A phenylalanine on a surface loop, directly after a cysteine and a proline, was the landmark of this binding site. It belonged to the target, a DUF427 domain-containing protein from Actinomycetota, and the binder was a 79-residue minibinder. All structures and outcomes here were computed, not measured in an experiment.

Target sequence: MSSGHTVTIAPADAHVEVRLGDVVLADSRRALRLDETGLPPRYYVPKDDVRMDLLEPTTFHTTCPFKGQASYWSVEVAGTRHDGLAWAYETPIDGATDIAGHLSFYPDRAEVRVDGDAI

Starting binder sequence: SKRERLKEIAEKIKNSNDPEEIKRYAKEFVRLAKEFGYMGPDSVFDRALGLPKKEAAAFFKKNRDVFKLHAEFVLEKLQ

Co-folded model of the target and the binder:
Amino acid sequence: MSSGHTVTIAPADAHVEVRLGDVVLADSRRALRLDETGLPPRYYVPKDDVRMDLLEPTTFHTTCPFKGQASYWSVEVAGTRHDGLAWAYETPIDGATDIAGHLSFYPDRAEVRVDGDAI
Amino acid sequence: SKRERLKEIAEKIKNSNDPEEIKRYAKEFVRLAKEFGYMGPDSVFDRALGLPKKEAAAFFKKNRDVFKLHAEFVLEKLQ
Repeated sequence: MSSGHTVTIAPADAHVEVRLGDVVLADSRRALRLDETGLPPRYYVPKDDVRMDLLEPTTFHTTCPFKGQASYWSVEVAGTRHDGLAWAYETPIDGATDIAGHLSFYPDRAEVRVDGDAI
Repeated sequence: SKRERLKEIAEKIKNSNDPEEIKRYAKEFVRLAKEFGYMGPDSVFDRALGLPKKEAAAFFKKNRDVFKLHAEFVLEKLQ
């Protein structure tokens, strides 16, 4: 998977917090930073640091040619439903295996802060 | 049909060396590919469509090979 496209994954070495209004959905210092050709950095938070009890799994799946099949979660906060705002690659393909067991969030659908800076 | 249209667009993107041609088809490609589940949560197509016109043109040119790889993937899935 290679010429012209790369995925690199490393510890973010940062505090990552994900919020919807007053609700904290994720709070971690163990997130991974994923860098991919043409894309801004994305942060993948281990499930143990995510409020999985608030998240509703969906049956919706997509497939990325570079990372594999993504699964999605929704949440309802203060009567508002946020469909598919978080995703994970549960069985990532070669080159992305380290993000198994981690979730990422759309930064335009939830407030994602890295060391206090919204991304 | 939507399947046939997506296949047609993916072929055009796959075979193009022209960033303007890729840009021309990008919006419809994204819509159809997402509908079939062949575009993940975070893609160069989504990024490109969110950029100002001048920056988008440079982005399509710089990342042409990534757009092509994605189109090839979609064609494989549609077989």

At the start, the binder's fourth helix lay against that landmark, target Phe66, and its neighbor Pro65. A binder loop reached a cluster of aromatic target residues, and the third helix met target Gly38 and Leu39. Each variant was made from the baseline, meaning the best design so far, and was compared with it.

The first variant changed binder Pro41 to Leu. This loop proline had nestled among target Ala70, Tyr72, Trp87, Tyr89 and Tyr106, with a backbone hydrogen bond to Tyr106. The result was a large predicted loss, and the binder could no longer be placed reliably. Proline's compact ring fits well against aromatic faces and stiffens the backbone, and leucine probably did neither job as well.

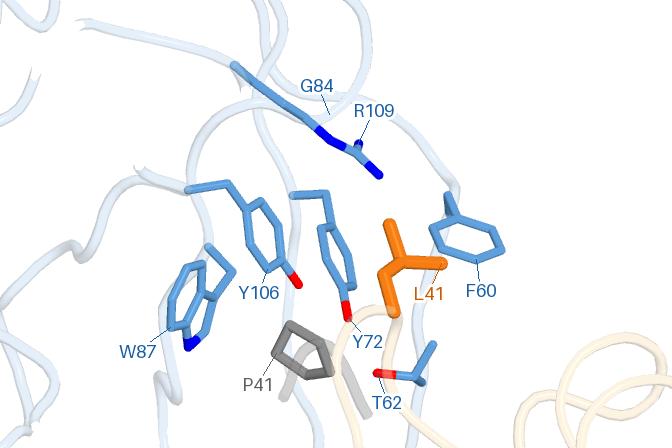
Binder Pro41 to Leu, with the old side chain in gray, the new one in orange and target residues, including Tyr72, Trp87 and Tyr106, in blue. These views use one predicted model apiece and draw its polar contacts as dashes; the text follows the consensus of the predictions, so the two can differ.

In the same binder loop, Tyr38 to Arg was paired with Gly40 to Met. The tyrosine had only grazed target Thr63, while the glycine had lightly brushed target Thr62, Thr63, Cys64 and Tyr72. The pair brought a large predicted loss and left the binding arrangement uncertain. Methionine may have lacked room where glycine had fitted, although either mutation could have been responsible.

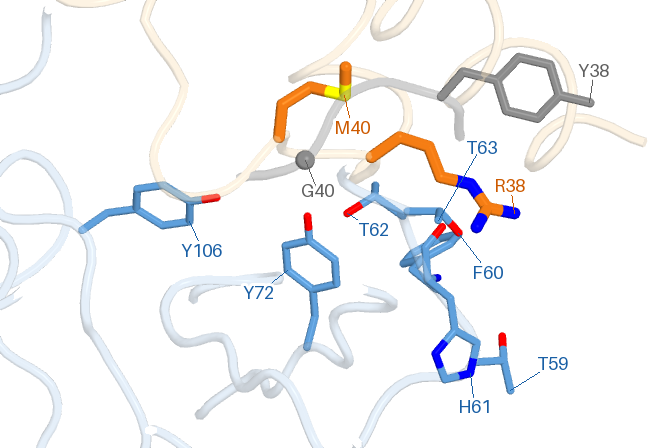
Binder Tyr38 to Arg and Gly40 to Met, near target Thr62, Thr63 and Tyr72.

Binder Tyr38 to Ile altered only the residue that had skimmed target Thr63. It gave a large predicted loss, with no dependable model of the complex. So faint a contact did not explain the result; the tyrosine may instead have supported the shape of the binder's own loop.

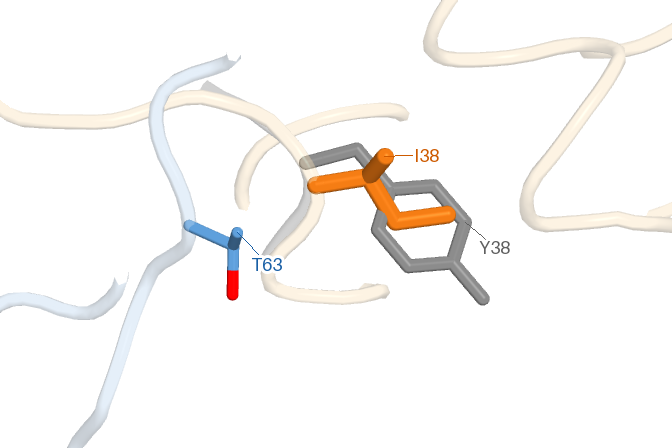
Binder Tyr38 to Ile, beside target Thr63.

On the binder's third helix, Val44 to Ile lengthened a side chain that had rested on target Gly38 and Leu39. This was a predicted gain, and Ile44 entered the baseline. The isoleucine itself touched target Thr37, Gly38 and Leu39 only lightly, but binder Asp42 now met target Trp87 and binder Arg47 met target Leu39. The benefit therefore seemed indirect, perhaps a small shift that seated neighboring residues better.

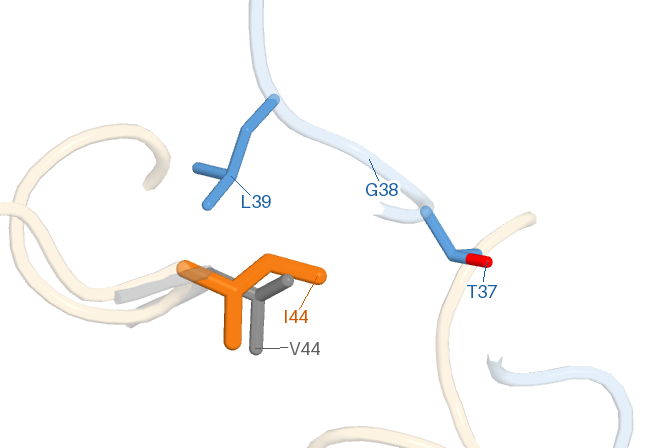
Binder Val44 to Ile, with target Thr37, Gly38 and Leu39.

Binder Phe59 to Asp, on the fourth helix, replaced a ring that had lain against target Gly38. A large predicted loss followed, and no convincing placement emerged. Glycine leaves its backbone open for a flat ring to cover, and a short, charged aspartate was probably a poor substitute.

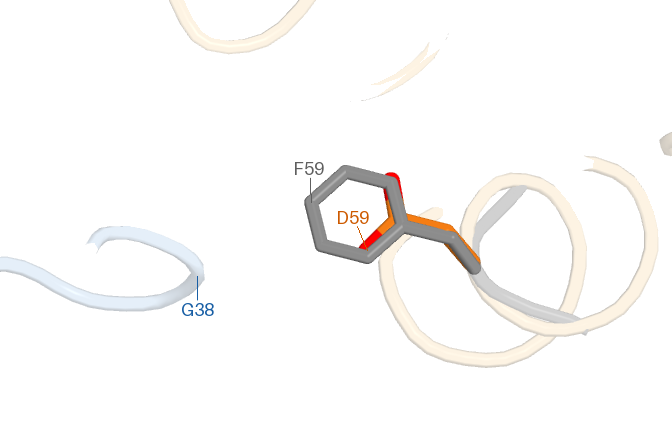
Binder Phe59 to Asp near target Gly38, with the variant laid onto the earlier design's pose.

The next variant combined binder Pro41 to Ala with Leu69 to Arg. The proline had occupied the target's aromatic cluster, and the leucine, on the fourth helix, had contacted target Ser3 and Phe66. Together the mutations produced a predicted loss. Ala41 made backbone hydrogen bonds to target Tyr72, Tyr89 and Tyr106, but packed against only Tyr72 and Trp87. Arg69 hydrogen-bonded to target Ser3 and stayed against Phe66. The added bonds may not have repaid the loss of proline's broader fit, though the two effects could not be separated.

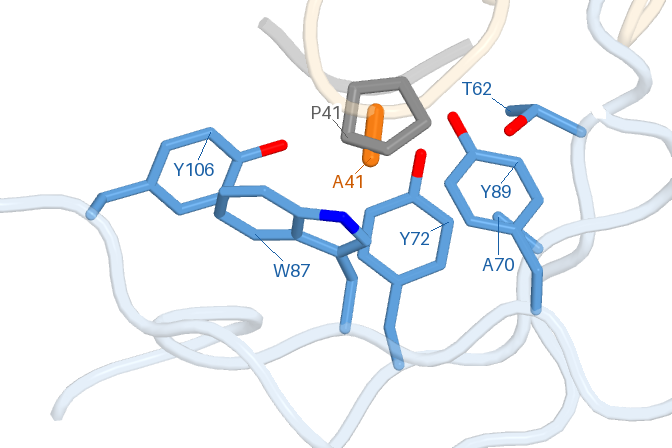
Binder Pro41 to Ala, among target Ala70, Tyr72, Trp87, Tyr89 and Tyr106.

Binder Leu78 to Asn changed a residue near the end of the fourth helix that had no lasting contact with the target. The outcome was a large predicted loss. Asparagine made no steady contact either, so the interface offered no explanation. It is more polar than leucine and less suited to a helix, and may have unsettled the binder's fold.

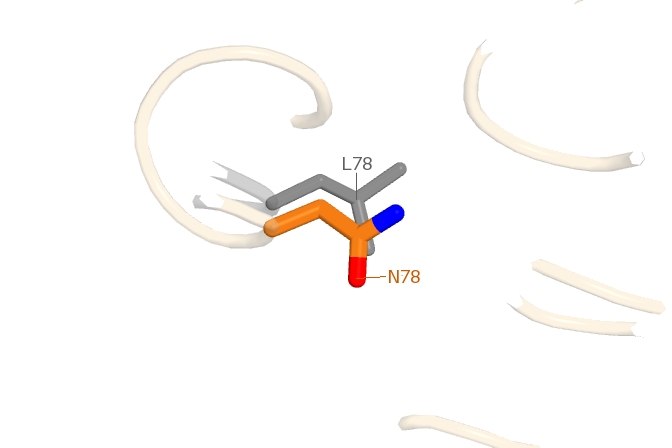
Binder Leu78 to Asn, with no target residue close enough to be drawn.

Binder His70 to Tyr exchanged the fourth-helix ring that had leaned on target Pro65 and Phe66. A predicted gain resulted, and Tyr70 joined Ile44 in the baseline. The tyrosine kept the same partners, so any improvement presumably lay in the quality of the fit. Its larger ring may have covered the proline and phenylalanine more fully while still offering a polar group.

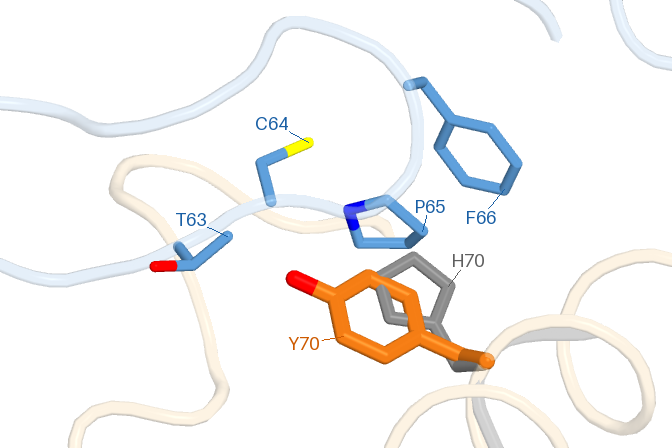
Binder His70 to Tyr, facing target Thr63, Cys64, Pro65 and Phe66.

Binder Tyr70 to Phe then removed just the hydroxyl from that ring beside target Pro65 and Phe66. This caused a large predicted loss. Phenylalanine retained both partners, but binder Arg47 lost its contact with target Pro40, and binder Val66 came away from target Phe66. Histidine and tyrosine can both form hydrogen bonds, which suggested that polarity helped here, although no bond from the hydroxyl to the target was identified.

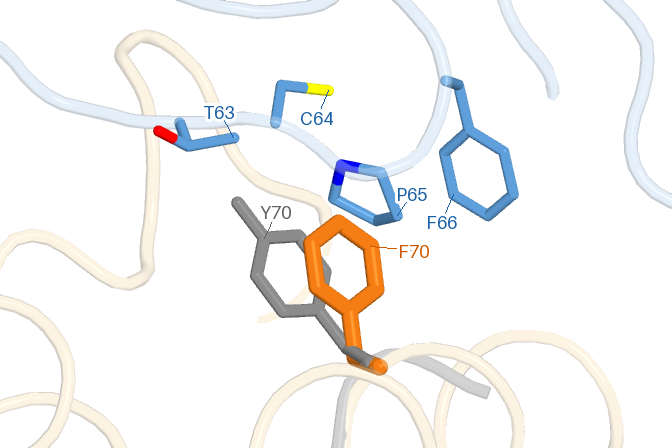
Binder Tyr70 to Phe, facing target Thr63, Cys64, Pro65 and Phe66.

With binder Leu69 to Ile, the side chain touching target Ser3 and Phe66 kept its size but branched closer to the backbone. It came out as a predicted loss. Isoleucine held on to target Phe66 but not Ser3. Elsewhere, binder Phe73 picked up target Cys64, and binder Arg47 let go of target Pro40. Reaching the target's N-terminal segment may have been part of this position's job.

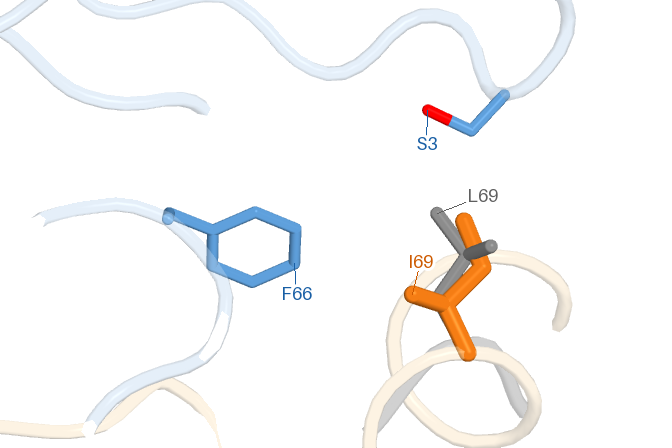
Binder Leu69 to Ile, with target Ser3 and Phe66.

Back in the binder loop, Met39 to Leu came with Gly40 to Leu. Both original residues had brushed target Thr62 and Thr63, and the glycine had also skirted target Cys64 and Tyr72. The variant showed a large predicted loss. Leu39 kept its light contacts, and Leu40 pressed against target Thr62. However, binder Pro41 lost target Ala70, and binder Asp42 no longer packed against target Arg42 or Trp87. Bulk at position 40 may have levered the loop away, consistent with the earlier methionine variant, but Gly40 was never mutated alone.

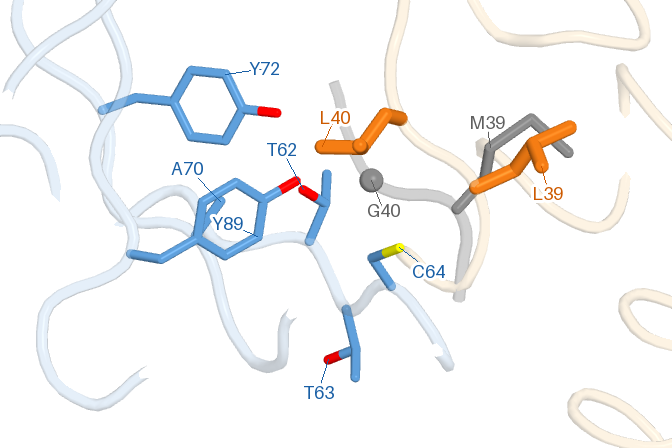
Binder Met39 to Leu and Gly40 to Leu, near target Thr62, Thr63, Cys64 and Tyr72.

Binder Arg47 to Leu replaced a third-helix residue that had stretched across target Leu39 and Pro40. The predicted loss was large. Leucine touched the same residues, so the contacts did not account for it. Arginine has a greasy stem and a charged, water-loving tip, and its length or charge may have mattered even beside nonpolar partners.

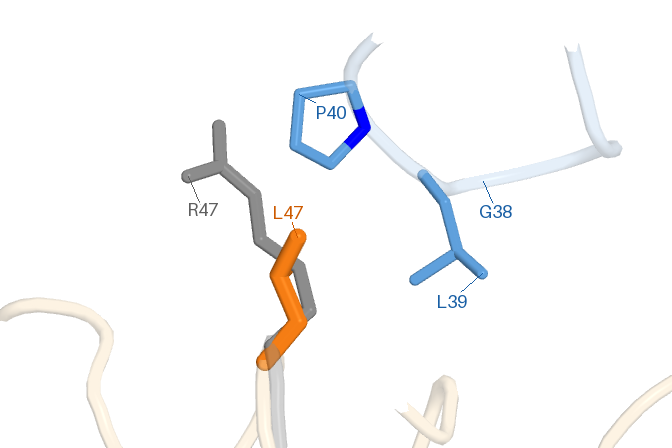
Binder Arg47 to Leu, with target Gly38, Leu39 and Pro40.

Another variant joined binder Asp42 to Ala with Val66 to Leu. The loop aspartate had formed a salt bridge with target Arg42 and touched target Trp87, while the fourth-helix valine had sat against target His5 and Phe66. This led to a large predicted loss, with no trustworthy arrangement of the two proteins. Removing the salt bridge was a plausible cause, but so was crowding by the larger leucine.

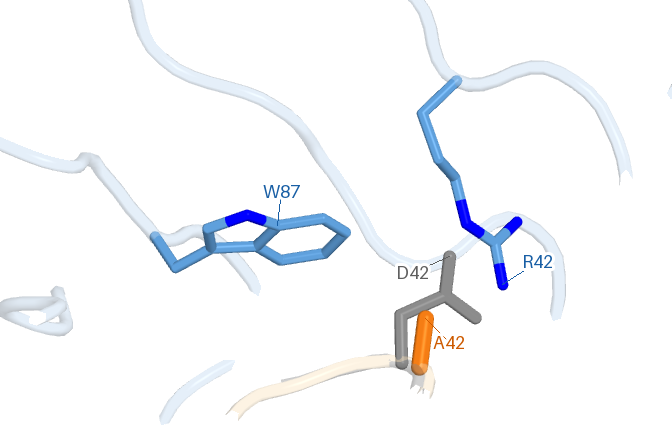
Binder Asp42 to Ala, beside target Arg42 and Trp87.

Binder Phe59 to Trp enlarged the ring lying over target Gly38, and the result was a large predicted loss. Tryptophan still covered the glycine, binder Ile44 now packed there too, and binder Pro41 regained its backbone hydrogen bond to target Tyr106. These added contacts left the loss unexplained. Taken with the aspartate variant, it suggested that the position needed phenylalanine's size as well as its nonpolar character.

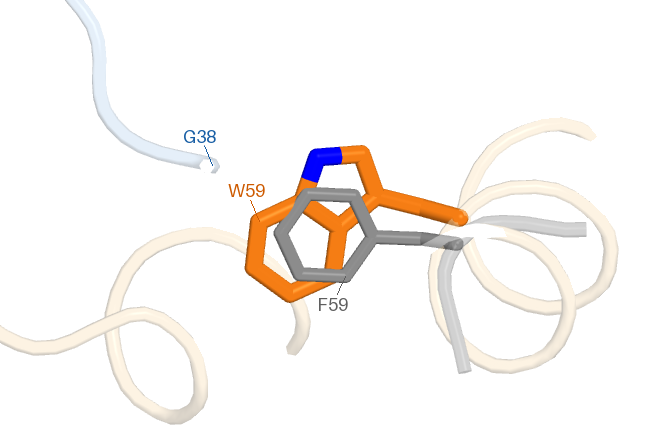
Binder Phe59 to Trp, beside target Gly38.

Farther along the fourth helix, binder Phe73 to Met put a flexible chain where a ring had met target Thr63 and Pro65. There was a large predicted loss, and the binder's position became uncertain. Methionine is also hydrophobic, so the flat, rigid face of phenylalanine was probably what suited this target loop.

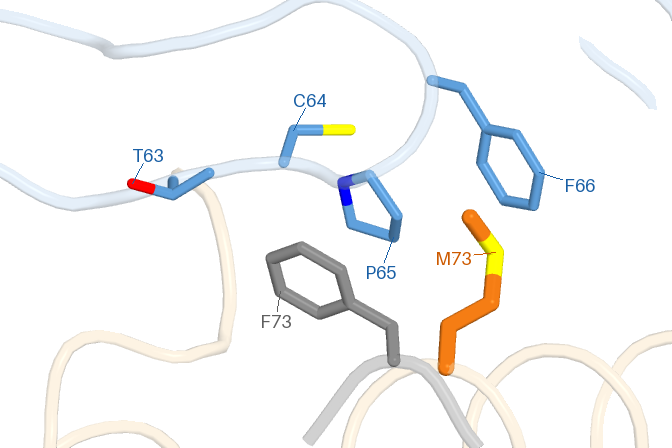
Binder Phe73 to Met, near target Thr63, Cys64, Pro65 and Phe66.

Binder Phe59 to Asn and Tyr70 to Trp changed the ring on target Gly38 together with the ring on target Pro65 and Phe66. The combination ended in a large predicted loss. Asn59 had no stable partner, whereas Trp70 spanned target Cys64, Pro65 and Phe66, and binder Ile44 settled on target Gly38. Binder Pro41 slipped from target Ala70, Trp87 and Tyr89, and binder Arg47 approached the like charge of target Arg42. The binder seemed to have shifted at its loop's expense, through either mutation or both.

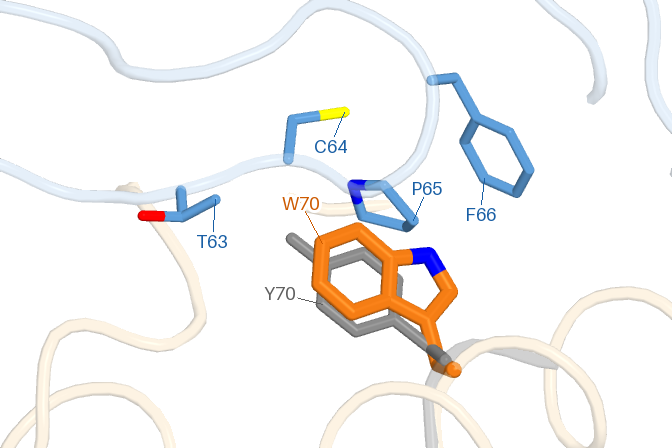
Binder Tyr70 to Trp, facing target Thr63, Cys64, Pro65 and Phe66.

Binder Gly37 to Leu added a side chain to a loop residue whose backbone had hydrogen-bonded to the backbone of target Thr63. The prediction was essentially unchanged, so the baseline kept glycine. Leucine preserved the bond and added contacts with target Phe60 and Thr62. The backbone pairing, which both residues could supply, was probably this position's main contribution.

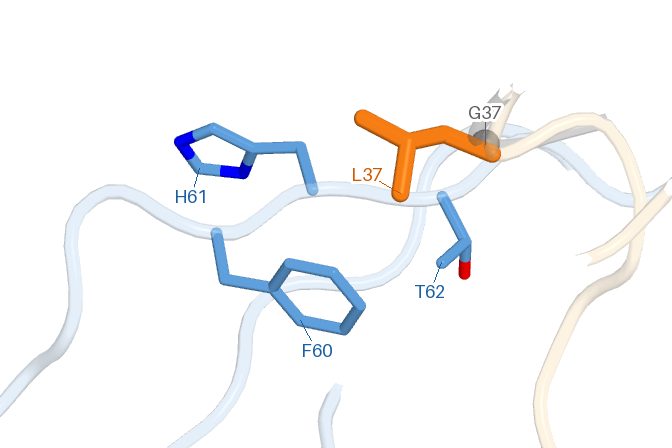
Binder Gly37 to Leu, with target Phe60, His61 and Thr62.

On the fourth helix, binder Asn63 to Tyr accompanied Leu69 to Glu. The asparagine had scarcely reached target Thr37 and Gly38, and the leucine had rested on target Ser3 and Phe66. The pair yielded a predicted gain, and both mutations passed into the baseline. Tyr63 lay against target Thr37 and Gly38, while Glu69 kept leucine's partners and hydrogen-bonded to the side chain and backbone of target Ser3. Binder Asp65 also met target Ser3 and binder Phe73 met target Cys64, though binder Arg47 lost target Pro40. A ring over exposed backbone and a polar hold on the serine could each have helped, but neither was tested alone.

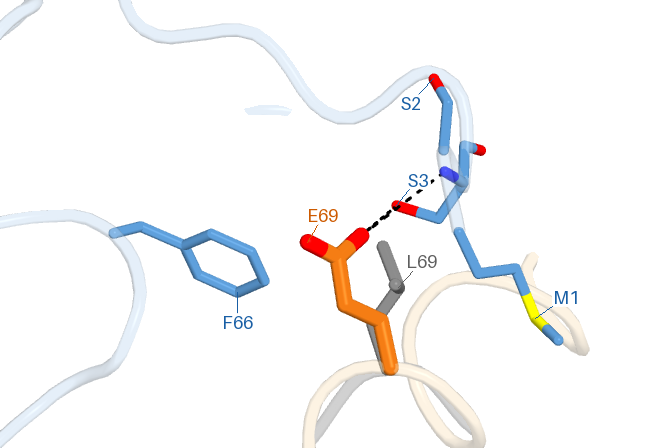
Binder Leu69 to Glu, with target Met1, Ser2, Ser3 and Phe66.

Binder Arg64 to Ile changed a fourth-helix residue that had no persistent target partner. It brought no appreciable predicted change and was not kept. Isoleucine found no partner either, probably because this position faced away from the interface.

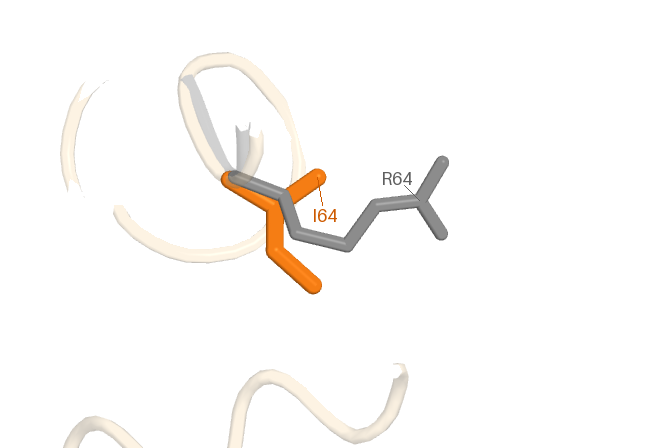
Binder Arg64 to Ile, with no target residue near enough to be shown.

The best design overall carried Val44 to Ile, Asn63 to Tyr, Leu69 to Glu and His70 to Tyr. It represented a large predicted gain over the starting binder, and its interface was modelled with confidence.

Final binder sequence: SKRERLKEIAEKIKNSNDPEEIKRYAKEFVRLAKEFGYMGPDSIFDRALGLPKKEAAAFFKKYRDVFKEYAEFVLEKLQ

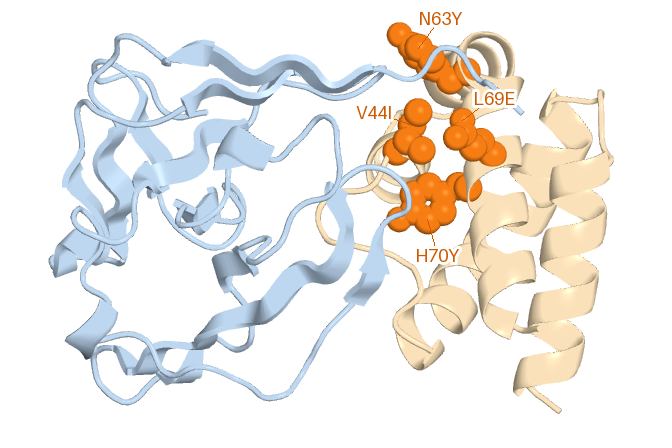
The whole final complex, with the target in pale blue, the binder in pale orange and the side chains that differ from the start as orange spheres.

For this target, the predictions favored a close-fitting binder loop, with Pro41 in the aromatic cluster around target Trp87, Asp42 paired with target Arg42, and the backbone of position 37 bonded to target Thr63. They also favored keeping binder Tyr38 and Gly40, although the evidence for Gly40, as for Asp42, came from paired mutations. On the binder's third helix, Ile44 and Arg47 were preferred beside target Leu39.

Along the binder's fourth helix, the predictions favored particular aromatic rings: Phe59 over target Gly38, Tyr70 on target Pro65 and Phe66, and Phe73 along target Thr63, Cys64 and Pro65. Binder Val66 stayed against target His5 and Phe66. Binder Tyr63 and Glu69 were favored as a pair, adding a ring at target Thr37 and Gly38 and hydrogen bonds to target Ser3. The binder changes to avoid, by these predictions, were crowding the loop at positions 40 and 41, replacing Phe59 or Phe73, removing the hydroxyl of Tyr70, and treating residues with little target contact, such as Tyr38 and Leu78, as free to vary.